Fitting a minibinder to RNA polymerase subunit sigma-70

A protein surface that mixes hydrophobic side chains with charged ones poses a chemical dilemma. A binder gains by covering the nonpolar groups, but pays for stripping water from the neighboring charges unless it supplies them with new partners. The largely helical site on this target, bacterial RNA polymerase subunit sigma-70, presented such a mixture to a 94-residue minibinder. All structures and outcomes described here were computed, not measured.

Target sequence: MTRDRDAMLIQACLRGDQSAFGELVERYEGTLYNAAYRITGSVEDATDATQAAFVNAFEKLDTFDCSHRFFSWIYRITLNQALNMVNRRRPEMSIAEDTPSLDRDPEAQFSEAETAQGLQQALMELDLQYRTVIVLKHLDGYSYREIGALLDIPEKTVKSRLFTGRRKLREILNEKGRLP

Starting binder: ENRIYPLELNVDRPGGDGPGGLTIFNREDGEQIRVPRAEAPELLREIVREIVEEILEEEETDLTDEDIDDIYEEMKEEDPEEARRVVEELRRRR

Each mutant was built on the best design so far, called the reference, and compared with it. The starting binder was the first reference. Substitutions always refer to the binder, and because they came in threes, any explanation resting on one of them is an inference.

With Arg3→Thr/Phe25→Met/Glu59→Tyr, predicted binding got worse. Phe25, on the binder's first strand, had rested against target Tyr28, Thr31 and Phe71, and methionine lost Tyr28. In the binder's loops, Thr3 gave up a faint contact with target Gly141, while Tyr59 reached target Phe163. A flexible chain may have been a poor replacement for a flat ring among aromatic neighbors.

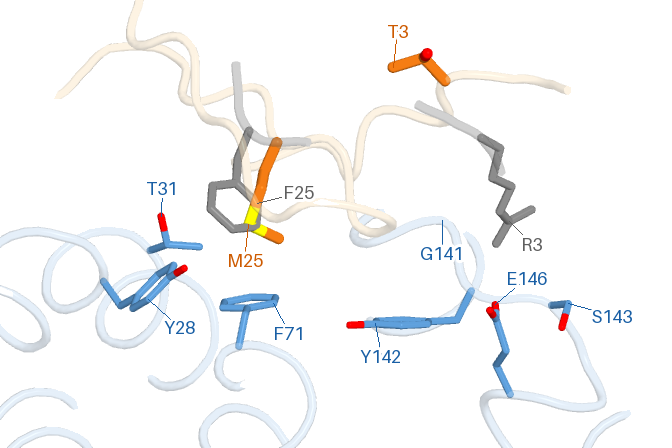
Phe25→Met and Arg3→Thr, with old side chains in gray, new ones in orange, and target residues including Tyr28, Thr31, Phe71 and Gly141 in blue. The close-ups each come from a single predicted structure, whose polar contacts are dashed; only those that persist from model to model count as bonds in the text.

The predicted affinity of Glu8→Asn/Arg13→Tyr/Glu60→Phe probably stayed level with the reference. All three positions lay in loops. Binder residue 8 moved from target Thr31 to Asn34, residue 13 lost its salt bridge to target Glu29 but stayed against Tyr33, and residue 60 still met target Phe163. The new rings seemed merely to preserve existing packing.

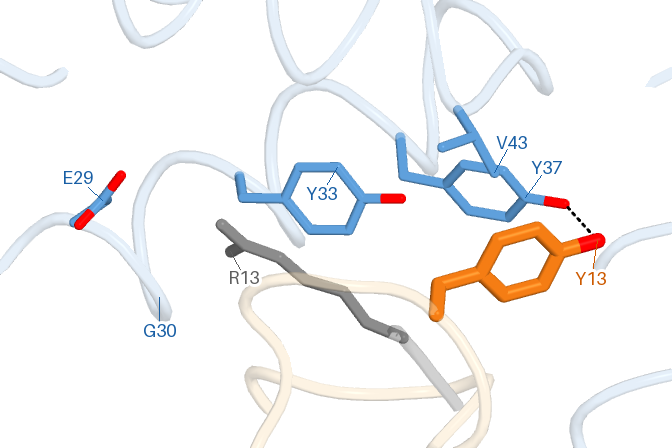
Arg13→Tyr with target Glu29, Tyr33 and Tyr37.

For Leu9→Gln/Ile55→Lys/Glu59→Leu, the computed verdict was a severely impaired binder. Ile55, on the binder's first helix, had nestled against target His138 and Leu169, with a backbone hydrogen bond to Arg170. Lysine only grazed target Arg166, and the binder shifted. In its loops, Gln9 held no lasting contact, while Leu59 found target Tyr144 and Arg166. Putting a charge where a hydrophobic side chain had fitted was a plausible cause.

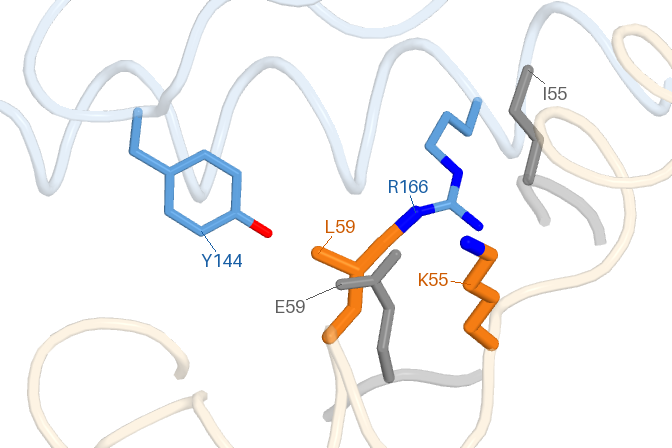
Ile55→Lys and Glu59→Leu with target Tyr144 and Arg166, the old binder superimposed on the new pose.

Placed in the reference, Glu8→Asn/Arg13→Tyr/Leu63→Ile left modelled binding where it was. Binder Tyr13 kept neither of arginine's partners, target Glu29 and Tyr33. Binder Asn8 left target Thr31 and only brushed Asn34, while Ile63, also in a binder loop, came lightly against target Lys159. Once again the salt bridge to target Glu29 appeared dispensable.

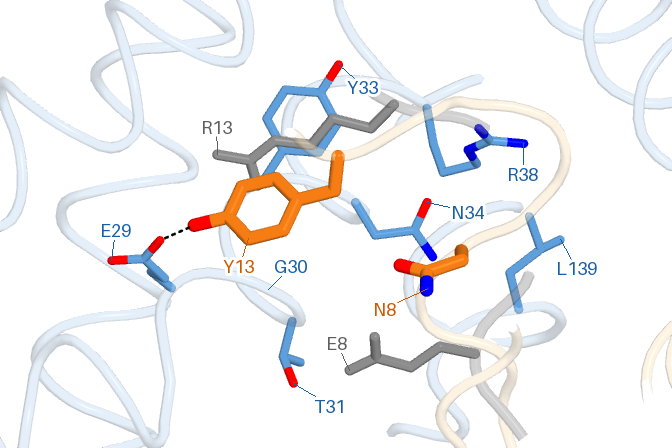
Arg13→Tyr and Glu8→Asn with target Glu29, Thr31, Tyr33 and Asn34.

When it came to Arg13→Val/Glu54→Asn/Leu56→Asp, predicted binding weakened. On the binder's first helix, Glu54 had hydrogen-bonded to target His138, and Leu56 had lain against target Arg170 and Leu173. The binder shifted, leaving Asn54 against target Arg166, Asp56 bonded to target Tyr144, and Val13 beside target Tyr33, Asn34 and Tyr37. These new contacts apparently did not repay the loss of the helix's original ones.

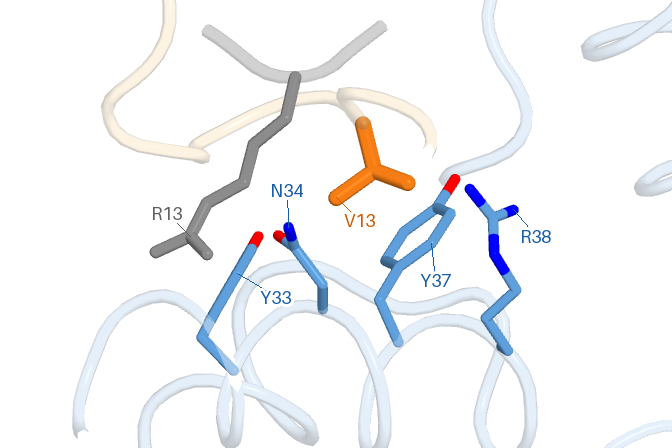
Arg13→Val with target Tyr33, Asn34 and Tyr37, the old binder overlaid on the new pose.

The Leu9→Asn/Arg45→Tyr/Val86→Leu mutant probably matched the reference in computed affinity. Binder residue 45, on the first helix, exchanged a marginal contact with target Glu114 for packing against Leu173 and Lys176. On the third helix, binder residue 86 kept target Arg167 but lost Phe163, while binder residue 9 remained peripheral. The binder docked differently, so these contacts said little about individual side chains.

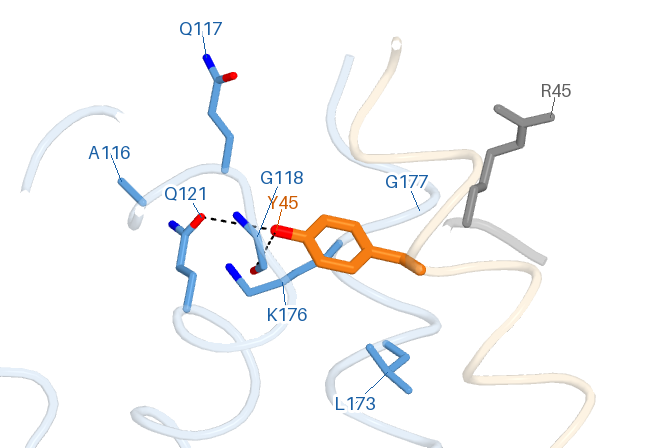
Arg45→Tyr with target Leu173 and Lys176, the old binder aligned to the new pose.

Val11→Gln/Arg49→Tyr/Ile71→Asn was predicted to give an equivalent binder. Its loop residue 11 lost a backbone hydrogen bond to target Asn34, and its first-helix residue 49 lost a salt bridge to target Glu114. On the second helix, binder residue 71 stayed against target Ser160 but traded Phe163 for a hydrogen bond to Thr164. That bond may have offset the losses, or they may have mattered little.

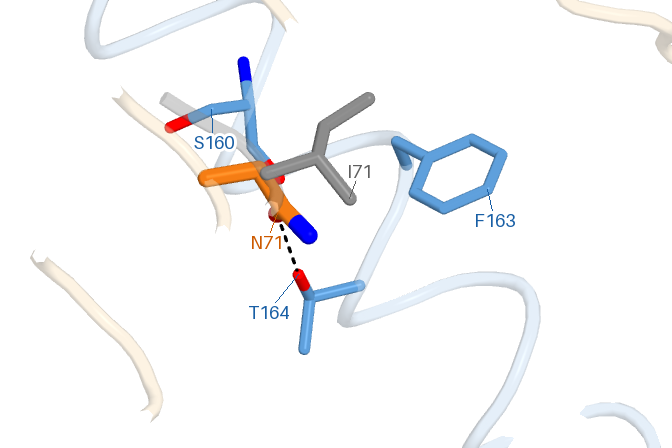
Ile71→Asn with target Ser160, Phe163 and Thr164.

Introducing Phe25→Leu/Val52→Ile/Asp70→Thr shifted predicted binding unfavorably. Binder Leu25, like methionine before it, failed to reach target Tyr28, strengthening the case for a ring there. On the binder's first helix, Ile52 kept target Leu119 but lost Glu114, and on its second, Thr70 settled against target Ser160. Binder Glu54 also lost its hold on target His138, another possible contributor.

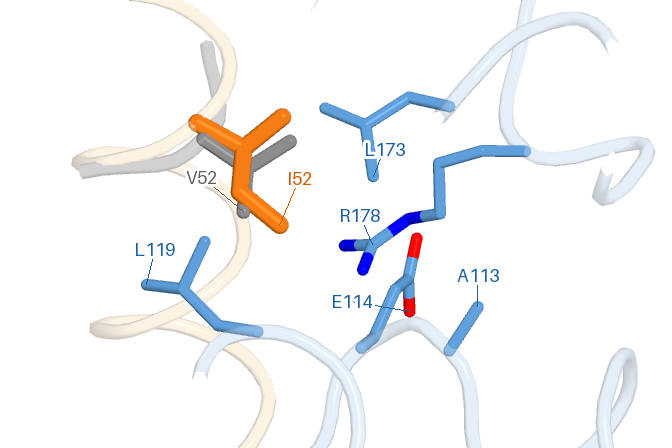
Val52→Ile with target Glu114, Leu119 and Leu173.

With Gly30→Asp/Leu56→Tyr/Asp70→Asn, predicted binding got better, and this mutant became the reference. Binder Tyr56 retained leucine's contacts with target Arg170 and Leu173, extended to Asn174 and Arg178, and hydrogen-bonded to Asn174 and the Arg170 backbone. Binder Asp30, on the second strand, and Asn70 made only glancing contacts, as their predecessors had. The ring's broader coverage of the target helix was the likeliest explanation, though it was not tested alone.

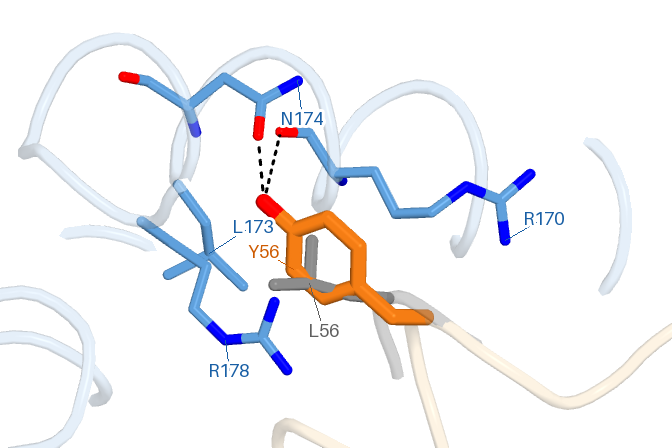
Leu56→Tyr with target Arg170, Leu173, Asn174 and Arg178.

The expected affinity of Ile55→Trp/Tyr56→Trp/Asp67→Ser sank far below the new reference. As the binder shifted, its Trp55 lay against target Phe163 and Arg166, abandoning His138 and Leu169, and its Trp56 only skimmed target Arg170. On the binder's second helix, Ser67 lost the salt bridge to target Lys159. Two adjacent indoles were perhaps too bulky for the helix to seat as before.

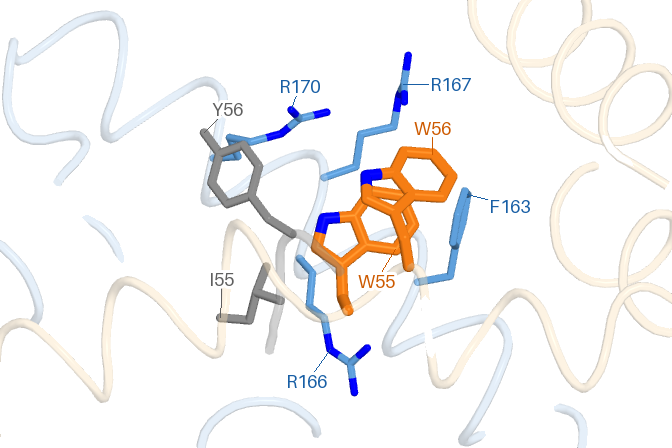
Ile55→Trp and Tyr56→Trp with target Phe163, Arg166 and Arg170, the old binder superimposed on the new pose.

For Tyr5→Phe/Leu44→Tyr/Ile51→Leu, the prediction was a greatly impaired binder. Its loop residue 5 left target Leu139, Asp140 and Gly141 for Thr31. On its first helix, Tyr44 kept target Ala116 and added a hydrogen bond to Arg38, while Leu51 retained isoleucine's partners, target His138 and Leu139. These contacts did not readily explain so large a loss.

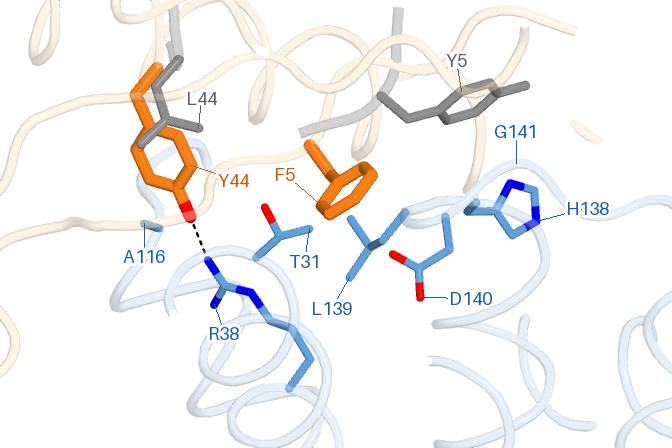
Tyr5→Phe and Leu44→Tyr with target Thr31, Arg38, Ala116 and Leu139.

In the reference, Gly15→Val/Asp29→Thr/Glu60→Leu left computed binding about unchanged. Binder loop positions 15 and 29 hardly engaged the target before or after. Binder Glu60, however, had hydrogen-bonded to target Tyr144, touched Phe163 and paired with Arg166, and leucine kept none of this. Such polar contacts may have earned little more than they cost in lost hydration.

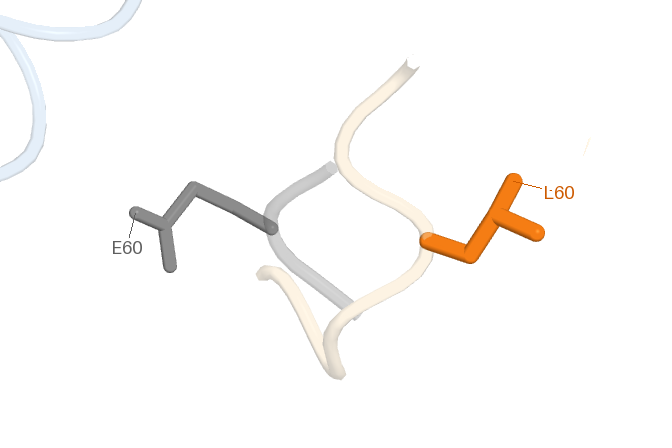
Glu60→Leu, with the old binder overlaid on the new pose and no target residue near enough to draw.

As for Arg27→Ala/Asp30→Asn/Tyr56→Phe, predicted binding stayed where it was. The binder's loop residue Arg27 had hydrogen-bonded to target Arg69, Asp140 and Tyr142, whereas alanine simply touched target Phe71. Binder Asn30 gained hydrogen bonds to target Asp6 and Tyr28, possibly compensating. Binder Phe56 preserved tyrosine's packing without its hydrogen bonds, suggesting that the ring mattered more than the hydroxyl.

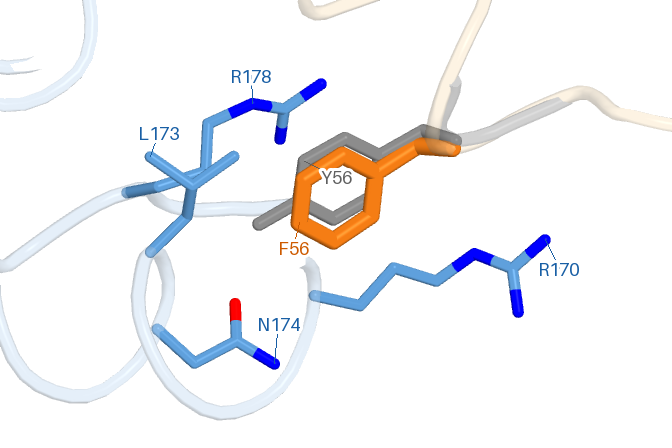
Tyr56→Phe with target Arg170, Leu173, Asn174 and Arg178.

The modelled affinity of Arg27→Asp/Asp29→Glu/Ile71→Glu fell far below the reference. Binder Asp27 formed a salt bridge with target Arg69 but let go of Asp140 through Tyr142, and binder Glu29 found no stable partner. Binder Glu71 traded target Phe163 for Thr164, much as asparagine had. Since neutral replacements at 27 and 71 had been tolerated, the added negative charge was a reasonable suspect.

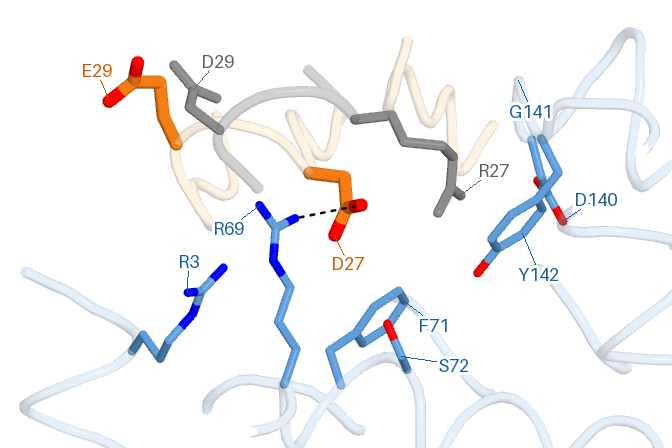
Arg27→Asp and Asp29→Glu with target Arg69, Asp140, Gly141 and Tyr142.

For Val48→His/Glu58→Gln/Asp67→Glu, the computed verdict was an improved binder, which became the reference. On its first helix, His48 kept valine's contacts with target Thr115, Ala116 and Leu119, lost Glu114, and added a hydrogen bond to the Thr115 backbone. The longer binder Glu67 preserved the salt bridge to target Lys159 and also reached Lys156. Binder loop residue 58 stayed against target Arg166. Both the new hydrogen bond and the acid's extra reach could have helped.

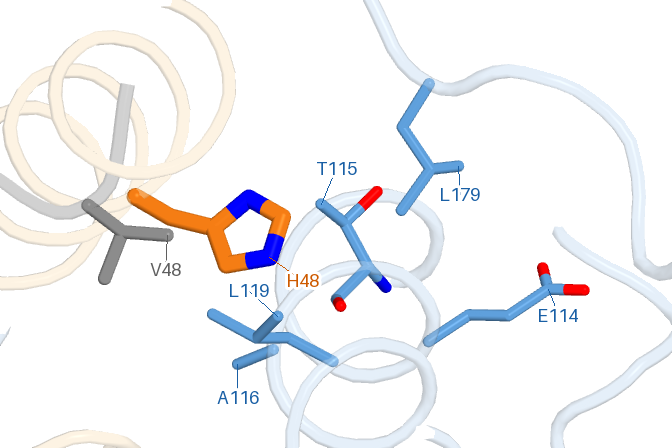
Val48→His with target Thr115, Ala116 and Leu119.

Placed in that reference, Asp30→Gly/Leu44→Tyr/Met75→Glu shifted predicted binding unfavorably. Binder Asp30 had by then formed a salt bridge with target Arg69 and a backbone hydrogen bond to target Arg27, and glycine lost both. Binder Tyr44 gained target Ala116. On the second helix, binder Glu75 turned methionine's packing against target Arg167 into a salt bridge and bonded to Thr164, but neighboring binder Glu74 lost target Tyr130 and Ser160 while pairing with Arg161. The losses apparently outweighed the new ion pairs.

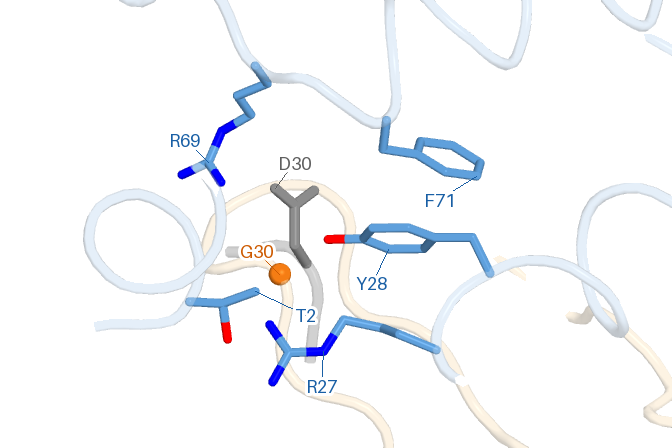
Asp30→Gly with target Thr2, Arg27 and Arg69.

The best design overall therefore carried Gly30→Asp/Leu56→Tyr/Asp70→Asn together with Val48→His/Glu58→Gln/Asp67→Glu. It was predicted to bind better than the starting design, and its interface was modelled with confidence.

Final binder: ENRIYPLELNVDRPGGDGPGGLTIFNREDDEQIRVPRAEAPELLREIHREIVEEIYEQEETDLTDEEIDNIYEEMKEEDPEEARRVVEELRRRR

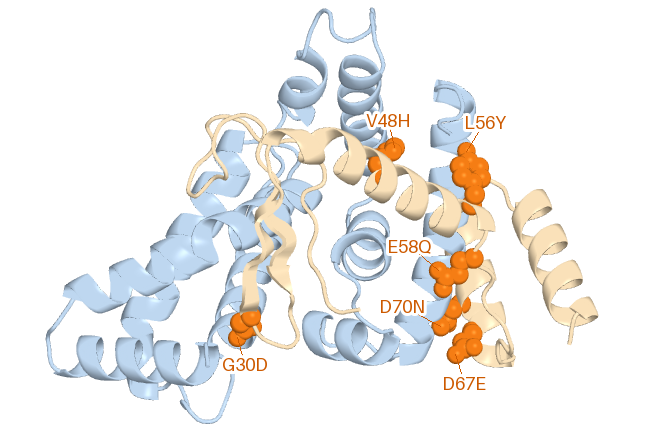
The whole final complex, with the target in pale blue, the binder in pale orange, and side chains that differ from the start as orange spheres.

Taken together, the predictions favored closely fitted nonpolar contacts bordered by complementary charges. On the binder's first helix, that meant isoleucine at 51 and 55 against target Leu139, His138 and Leu169, tyrosine or phenylalanine at 56 across target Arg170 and Leu173, and a side chain at 48, such as histidine, able to pack and hydrogen-bond at target Thr115. Elsewhere they favored phenylalanine at 25 against target Tyr28 and Phe71, aspartate or asparagine at 30, and glutamate at 67 facing target Lys156 and Lys159. Polar contacts from binder positions 13, 49 and 60 appeared negotiable.

With the caution that no substitution was tested alone, the predictions argued against a nonaromatic residue at binder position 25, lysine at 55, aspartate at 56, paired tryptophans at 55 and 56, tyrosine at 44, and acids introduced together at 27 and 71.